The starting design is a 70-residue minibinder that lays its third strand alongside a strand of its target, an IclR family transcriptional regulator from Bradyrhizobium, with its first helix resting nearby. All structures and binding effects described here are predicted by computation, not measured.

Target: NQVPELALARPRPSRLLIAANPSLQRASAEIGDTLFLTVRTGNDTLCVDRRIGVYPIQVLSIEIGARRPLGVSSAGVAILAAMPAQDARKIVTANEKRFEAYQTDVAAVISHVTTARRRGYNMREIGLVQGTKSISTWIKTPDGQPAAAITVSAVRTRLGPRREQEVAEILLREARIIEQAIRG

Starting binder: HDDDDEDQDDRLPRLAERLLREFRARRRASGGSILEERRYVTVNGRRYLLIFRAMPDGETVVFIWPLDLQ

Predicted complex (target, then binder):
């Protein structure tokens, strides 16, 4: 069953989008690589914003409005990591048959979720685009749900271990600011 | 941590960097008249669209767009 997700791609400005805008502007300027804001919708992620940075090589791995199963992208793993393990396992199990197309499986997804939960962010060493890396962390709405993620994607040569840590710290800082701004 | 990470998985980034340098050179040779070029490439069996663009501030950028993902 295909739902026309494009009909939902033009929502009224949400509290999340308004709250995130200053953080996305700062992080884009500070990091220089492509940023994405992604929300959870059912068992999927949905990309709702994208900011092009100033570095001369930009990775456009996903369009605004694109959906992916939770578990196959850096953003989705971050969202799963922020929920109780029981709930994450239910979603991962429900998506299992969709993982093959992304060359992953339940065991790999659970391993990434566990690491991200412990670390506070997810880093995908091989992004959806070969030769890229993605770093994501979650954003919780006031009801405590991990409803979104902020993500940076870049060519892997930009994200060595030291820079990965610097970028992760920026994303973590901004994620917390967004969470507070949502509260109002 | 490993010094070799860049060499093993760096084919796409290195190609993009080389082609961006070539685009910049063509722009200079043309007096800045070239504003955009598109290149389809295959790297390690996957297809990409590379879009080279002169930005309003005078800088040049390559956008990497995978064609085999959805």
């Amino acid at each position: 069953n295909q739902v026309p997700e494009l009909a939902l791609a033009r929502p009224r400005p949400s509290r999340l989008l308004i709250a995130a805008n200053p953080s996305l502007q700062r992080a884009s300027a500070e990091i220089g690589d492509t940023l994405f804001l992604t929300v959870r919708t059912g068992n999927d992620t949905l990309c709702v914003d994208r900011r092009i940075g100033v570095y001369p090589i930009q990775v456009l791995s996903i369009e605004i409005g694109a959906r992916r199963p939770l578990g196959v992208s850096s953003a989705g793993v971050a969202i799963l990591a922020a929920m109780p393990a029981q709930d994450a396992r239910k979603i991962v199990t429900a998506n299992e048959k969709r993982f093959e197309a992304y060359q992953t499986d339940v065991a790999a997804v659970i391993s990434h979720v566990t690491t991200a939960r412990r670390r506070g962010y997810n880093m995908r060493e091989i992004g959806l685009v070969q030769g890229t890396k993605s770093i994501s962390t979650w954003i919780k709405t006031p009801d405590g749900q991990p409803a979104a993620a902020i993500t940076v994607s870049a060519v892997r040569t930009r994200l060595g271990p030291r820079r990965e840590q610097e970028v992760a710290e920026i994303l973590l800082r901004e994620a917390r600011i967004i969470e507070q701004a949502i509260r109002g | 941590h490993d010094d070799d990470d860049e060499d093993q998985d760096d084919r796409l980034p290195r190609l993009a960097e080389r082609l961006l340098r070539e685009f910049r050179a063509r722009r200079r040779a043309s007096g800045g008249s070239i504003l955009e070029e598109r290149r389809y490439v295959t790297v390690n069996g996957r297809r990409y669209l590379l879009i080279f663009r002169a930005m309003p501030d005078g800088e040049t950028v390559v956008f990497i767009w995978p064609l085999d993902l959805q």

Binder V62 and I64 pair with the target through backbone hydrogen bonds spanning target P56, Q58 and L60, while neighboring side chains cover a largely hydrophobic surface. On the binder's helix, P13, E17 and L20 add packing, and D9 and D10 form salt bridges with target R156. Mutations always refer to the binder, and each variant is compared with the template, the best design so far.

## Variant 1: E17K+Y48F

Binder E17 rests against target I57, and Y48, on the binder's second strand, against target V129. Is the interaction likely to be reinforced by E17K+Y48F?

No, it is predicted to stay much as it is, and the template is kept. K17 only grazes target I57, and F48 target V129 and Q130. This suggests that neither the negative charge nor the hydroxyl is essential here.

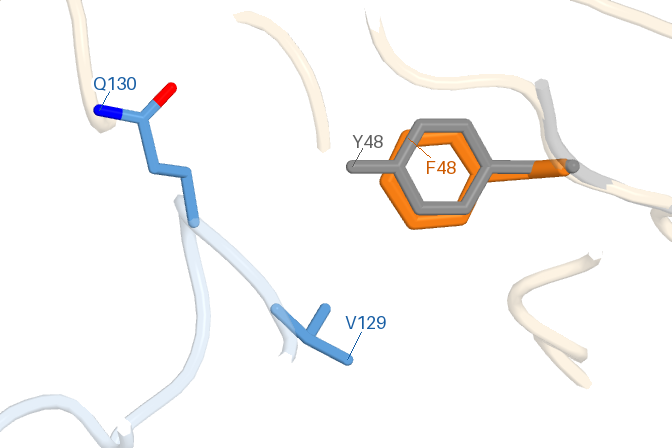
Y48F beside target V129 and Q130, with the old side chain gray, the new one orange and target residues blue. Here and below, any dashes link polar atoms that lie close in one sampled model; the discussion ignores those that don't recur across predictions.

## Variant 2: E17L

Suppose someone swapped in E17L, giving target I57 a hydrophobic neighbor in place of glutamate. Would that be an upgrade for binding?

No, a predicted downgrade. L17 still meets target I57, and binder V61 gains target Q58, but binder P13 loses target T157. This helix position may prefer a polar side chain, although the contacts do not show why.

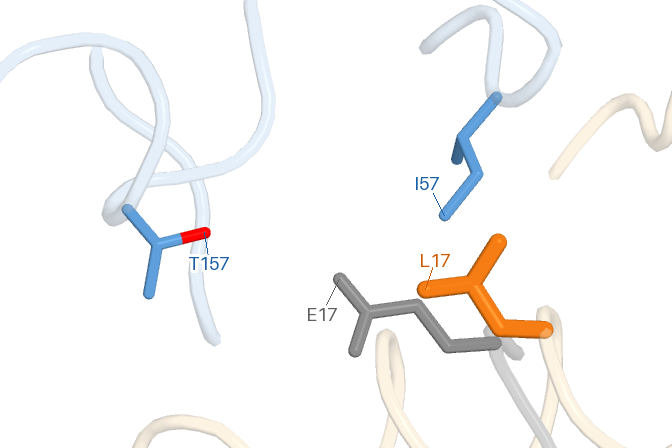
E17L with target I57 and T157.

## Variant 3: F63L+Q70F

On the pairing strand, binder F63 covers target I52, Q58 and L60, while the binder's terminal Q70 brushes target R68. Does the F63L+Q70F variant still hold onto the target as well as before?

No, it is predicted to hold on less well. L63 falls short of target I52, and F70 only skims target Y102. Losing the broad aromatic ring at 63 is a plausible cause, though the mutations are not tested separately.

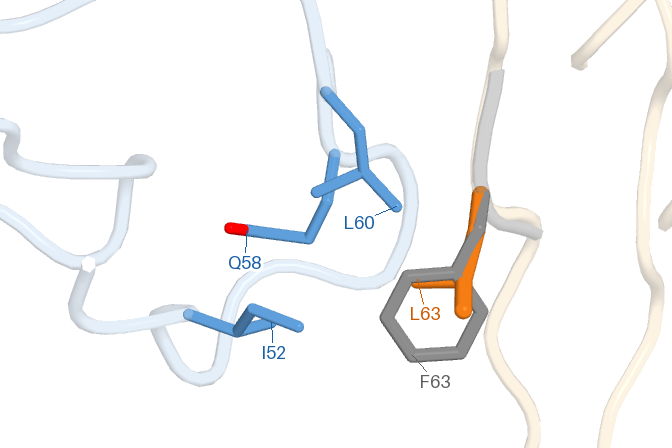
F63L with target I52, Q58 and L60.

## Variant 4: E17H

Is the interaction likely to be reinforced by E17H, which replaces the glutamate against target I57 with a polar ring?

No, predicted binding is about level, and the template stays. The binder adopts a different pose, with H17 hydrogen bonding to target R50 and leaning on target L60 and E63. The result therefore says little about histidine in the original site.

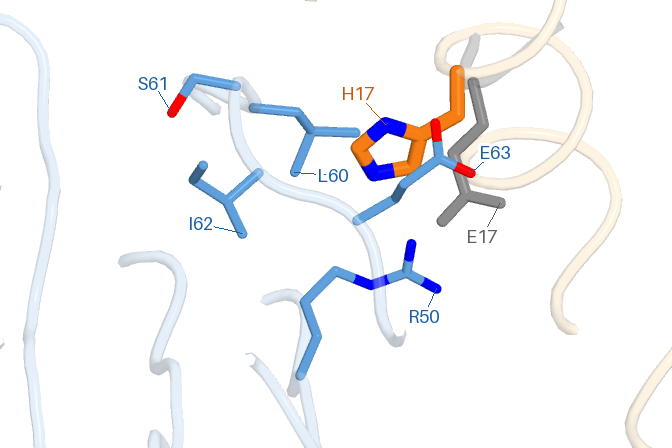
E17H near target R50, L60 and E63, with the old binder laid onto the new pose.

## Variant 5: V61M+I64W

Binder V61 touches target P56, while binder I64 sits against target I57 and pairs with the backbone of target Q58 and L60. Would swapping in V61M+I64W be an upgrade?

No, a large predicted downgrade. The binder can no longer be placed reliably. Tryptophan may be too bulky to let the strands meet, but the methionine could also contribute.

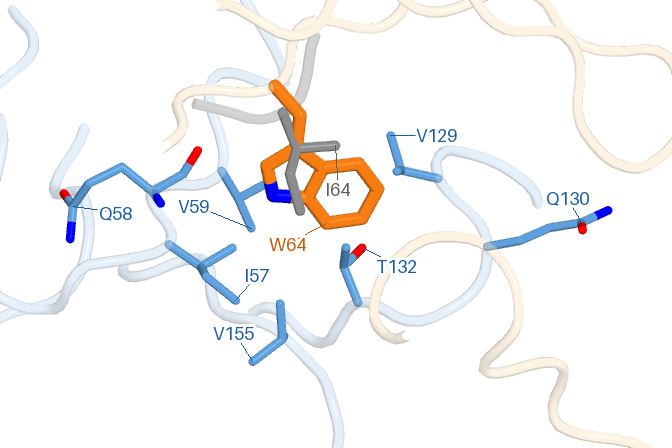
I64W with target I57, V59, V129 and V155.

## Variant 6: L20F

L20, on the binder's helix, lies against target P56. Does the L20F variant hold on as well as the template?

No, its predicted hold is weaker. F20 meets the same proline and gains no new partner. Aromatic rings often stack well on proline, so the contacts alone leave this loss unexplained.

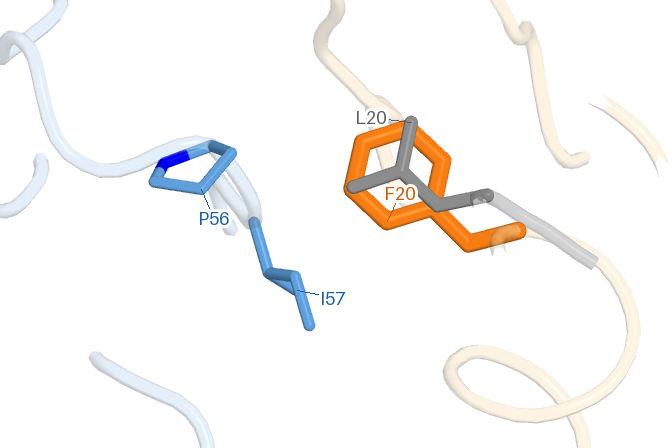
L20F with target P56 and I57.

## Variant 7: I64F+P66V

Binder I64 sits within the strand pairing, and binder P66 follows it against target S61 and V129. Is I64F+P66V likely to reinforce the interaction?

No, it is predicted to undermine it severely, and no dependable pose emerges. As with I64W, an aromatic side chain may crowd the paired strands. Both cases include another mutation, however, and losing the rigid proline could matter here.

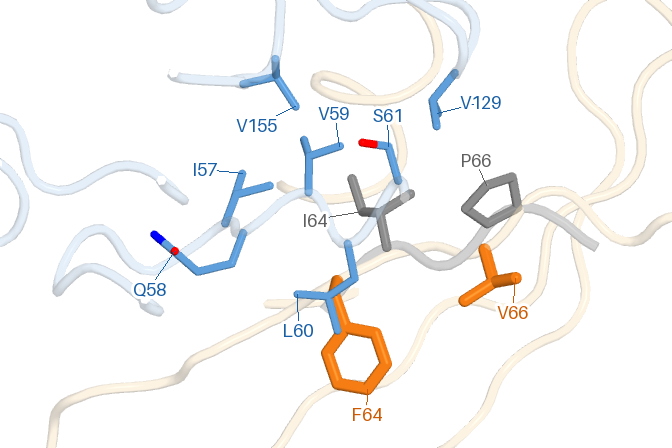
I64F+P66V near target I57, V59, S61 and V129, with the variant laid onto the earlier design's pose.

## Variant 8: D9R

Binder D9 forms a salt bridge with target R156. Suppose someone reversed its charge with D9R. Would that be an upgrade?

Yes, a large predicted upgrade, and this becomes the template. R9 forms a salt bridge with target E125 and still lies against target R156, despite their like charges. Binder N44 also gains a hydrogen bond to target Q130, and binder R46 contacts target L128. Arginine's reach and positive charge probably help by recruiting the target's glutamate, while binder D10 remains available to pair with target R156.

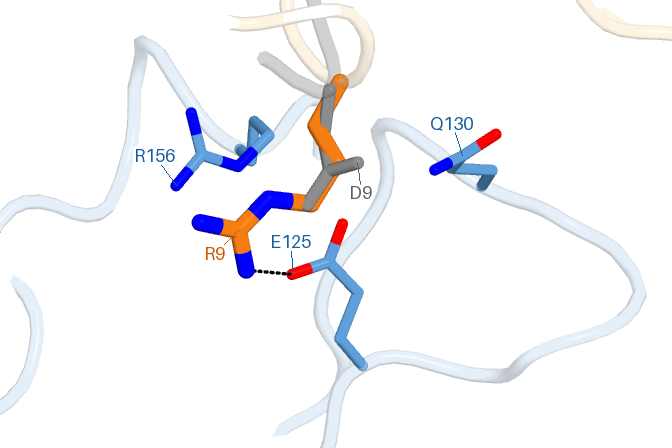
D9R with target E125, Q130 and R156.

## Variant 9: V61A+F63Y

Binder V61 touches target P56, and binder F63 spans target I52, Q58 and L60. Does the V61A+F63Y variant keep as good a hold?

No, it is predicted to hold on less well. Both positions keep their partners, but binder I64 loses its packing against target I57. Alanine may fill too little space, or the added hydroxyl may sit poorly on this mostly nonpolar patch.

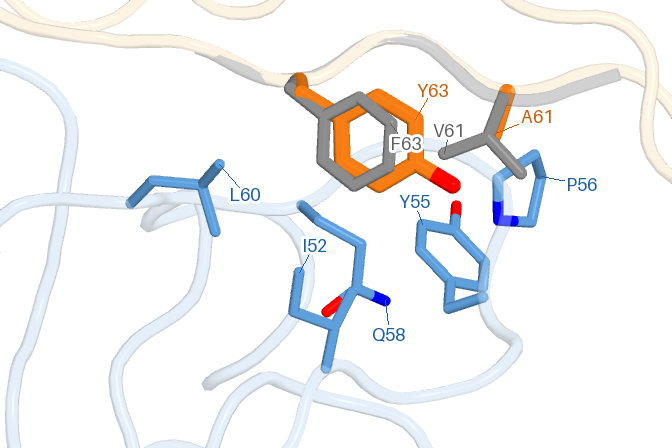
V61A+F63Y with target I52, P56, Q58 and L60.

## Variant 10: A16M+L69F

A16 on the binder's helix hardly reaches target I57. L69 in its tail lies against target L128 and V129, with a backbone hydrogen bond to target R68. Is the interaction likely to be reinforced by A16M+L69F?

No, predicted binding is much weaker. M16 now presses on target I57, and F69 trades target V129 for Y102. Despite some gains on the binder's second strand, its P13, E17 and R46 lose contact with target T157, I57 and L128, respectively. Added bulk at either position may displace useful neighbors.

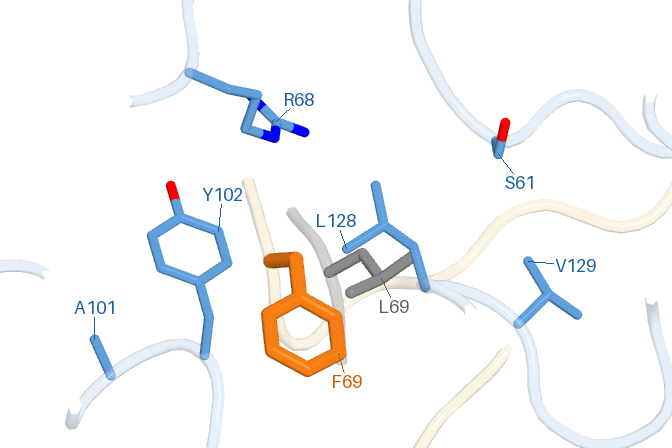
L69F with target R68, Y102, L128 and V129.

## Variant 11: P13H

Binder P13 nestles against target G131, V155 and T157. If someone swapped in P13H, would binding get an upgrade?

No, the prediction is a downgrade. The pose changes, and H13 lands on target I52 and L60. The original site probably suits a compact residue and cannot easily take histidine.

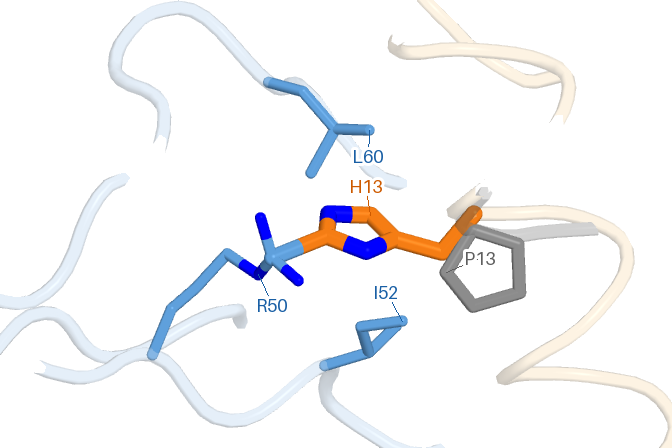
P13H near target R50, I52 and L60, with the old binder laid onto the new pose.

## Variant 12: P13Y+L20M

The binder's helix meets target G131, V155 and T157 through P13, and target P56 through L20. Does the P13Y+L20M variant still hold on as well?

No, its predicted hold is far weaker. In an altered pose, Y13 hydrogen bonds to target T34 and contacts target R50, I52, Q58 and L60, while M20 just brushes target L60. This again suggests limited room at binder position 13, though L20M may share the blame.

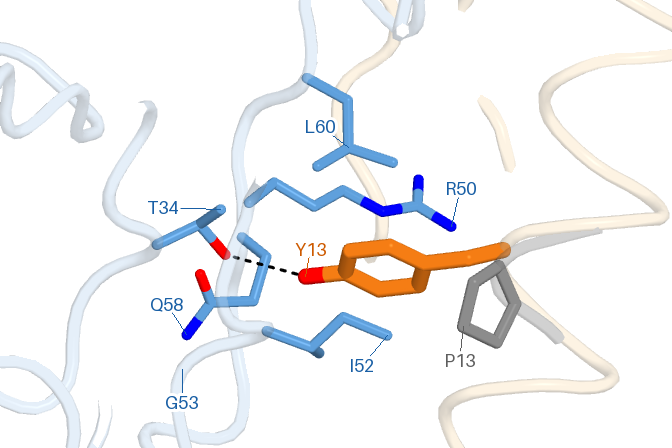
P13Y near target T34, R50, I52 and L60, with the old binder laid onto the new pose.

## Variant 13: R9W

Binder R9 bridges to target E125 beside target R156. Is R9W likely to reinforce the interaction?

No, it is expected to undermine it. W9 lies against target I126, Q130 and R156, but the salt bridge disappears, as does the hydrogen bond from binder N44 to target Q130. Binder R46 shifts from target L128 to Q130. Charge pairing appears to be worth more here than a large aromatic surface.

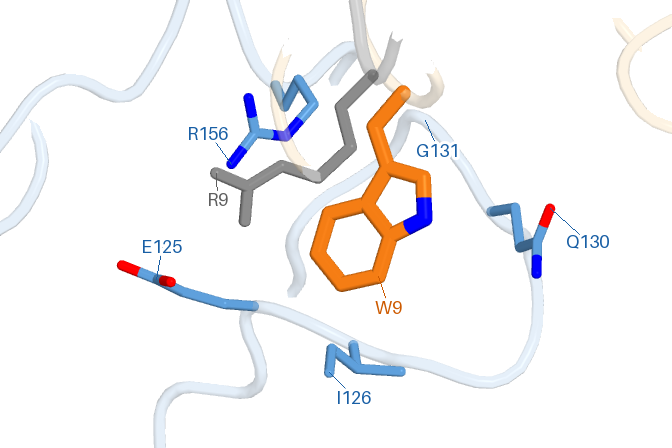
R9W with target E125, I126, Q130 and R156.

## Variant 14: R46K+M55R

On the binder's second strand, R46 hydrogen bonds to target Q103 and touches target L128, while M55 has no stable partner. Would swapping in R46K+M55R be an upgrade?

Yes, a predicted upgrade, and both mutations join the template. R55 hydrogen bonds to the backbone of target G53 and rests on target V54, whereas K46 makes only glancing contacts. The new attachment through R55 is the likelier explanation, but neither mutation is tested alone.

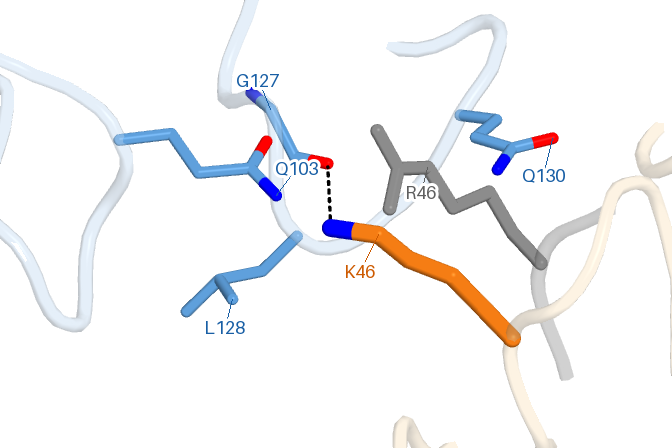
R46K with target Q103, G127, L128 and Q130.

## Variant 15: N44D+L69V

Binder N44, in a loop, hydrogen bonds to target Q130, and binder L69 touches target L128. Does the N44D+L69V variant hold on as well as before?

Yes, about as well in the prediction, so the template is unchanged. D44 keeps the hydrogen bond, V69 merely grazes target R68, and binder L12 picks up contacts with target Q130. The leucine's packing seems dispensable, or its loss is offset.

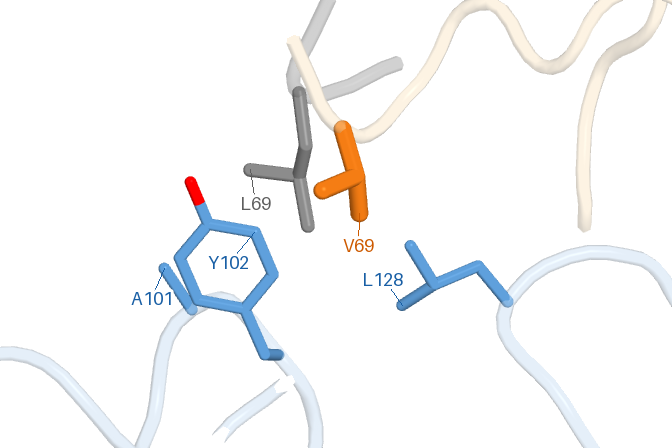
L69V with target A101, Y102 and L128.

## Variant 16: Y48N+R55H

Binder Y48 now hydrogen bonds to the backbone of target L128 and rests on target V129. Binder R55 does likewise with target G53 and V54. Is the interaction likely to be reinforced by Y48N+R55H?

No, it is predicted to weaken. N48 scarcely reaches target V129, and H55 finds no lasting contact, although binder L69 gains a backbone hydrogen bond to target R68. Both replacements are polar but probably too short to reach the target's backbone.

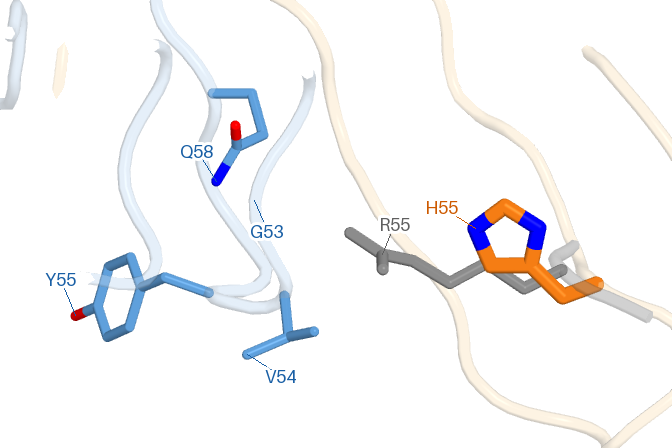
R55H with target G53, V54, Y55 and Q58.

## Variant 17: Q8P+W65I

Q8, near the start of the binder's helix, has no consistent contact, and W65 on its pairing strand lies against target E63. Suppose someone swapped in Q8P+W65I. Would that be an upgrade?

Yes, predicted binding improves, and the pair is carried forward. I65 settles on target L60, and P8 lightly touches target Q130. Isoleucine favors strands and suits a leucine neighbor, while proline often fits the start of a helix, so either could be responsible.

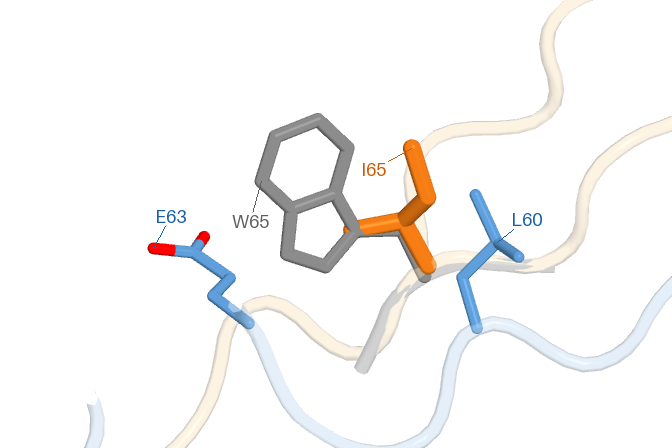
W65I with target L60 and E63.

## Variant 18: K46Y

Binder K46 only skims target G127, L128 and Q130. Does the K46Y variant still hold on as well?

Yes, it is predicted to hold about equally well, and the template stays. Y46 makes fuller contact with target L128 and Q130, but binder N44 loses its hydrogen bond to target Q130, binder Y48 loses target V129, and binder P13 trades target G131 for T157. The gains and losses may cancel.

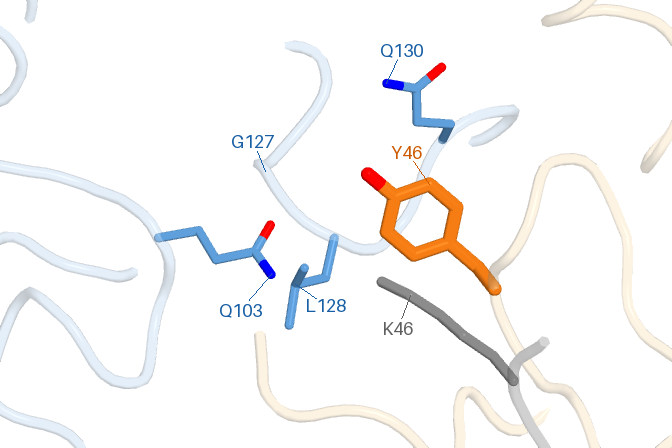
K46Y with target Q103, G127, L128 and Q130.

## What this target wants

The best design carries Q8P+D9R+R46K+M55R+W65I. It is predicted to bind far better than the starting design, with a confidently modelled interface.

Final binder: HDDDDEDPRDRLPRLAERLLREFRARRRASGGSILEERRYVTVNGKRYLLIFRARPDGETVVFIIPLDLQ

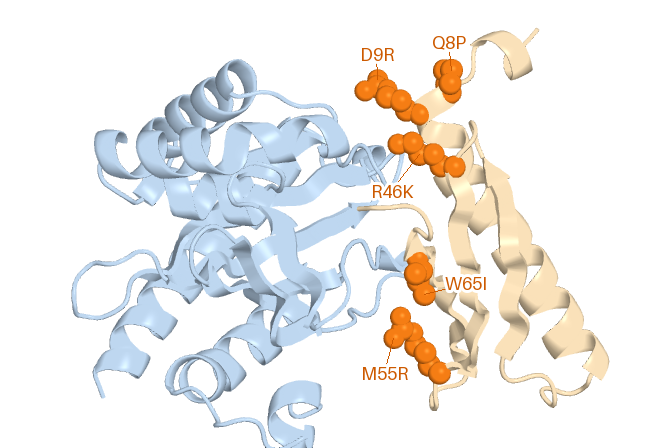
The final complex, with the target pale blue, the binder pale orange and side chains that differ from the start as orange spheres.

The predictions favor a binder strand that pairs with the backbone of target P56, Q58 and L60 and covers the surrounding surface with hydrophobic side chains. On the binder, that means valines at 61 and 62, phenylalanine at 63, isoleucines at 64 and 65, and proline at 66. On the helix, they favor compact P13, a polar residue at 17 and leucine at 20.

Around this core, they favor polar groups that can reach their partners. Binder R9, the clearest single gain, pairs with target E125, while binder D7 and D10 pair with target R156. Binder Y48 and R55 extend to the target's backbone at L128 and G53. Binder position 46 appears more permissive.

The predictions argue against large rings at binder positions 9, 13 and 20, and against leucine at 17. With less certainty, because the mutations come in pairs, they also discourage aromatics at 64, added bulk at 16 and 69, trimming V61, replacing F63, and shortening Y48 and R55.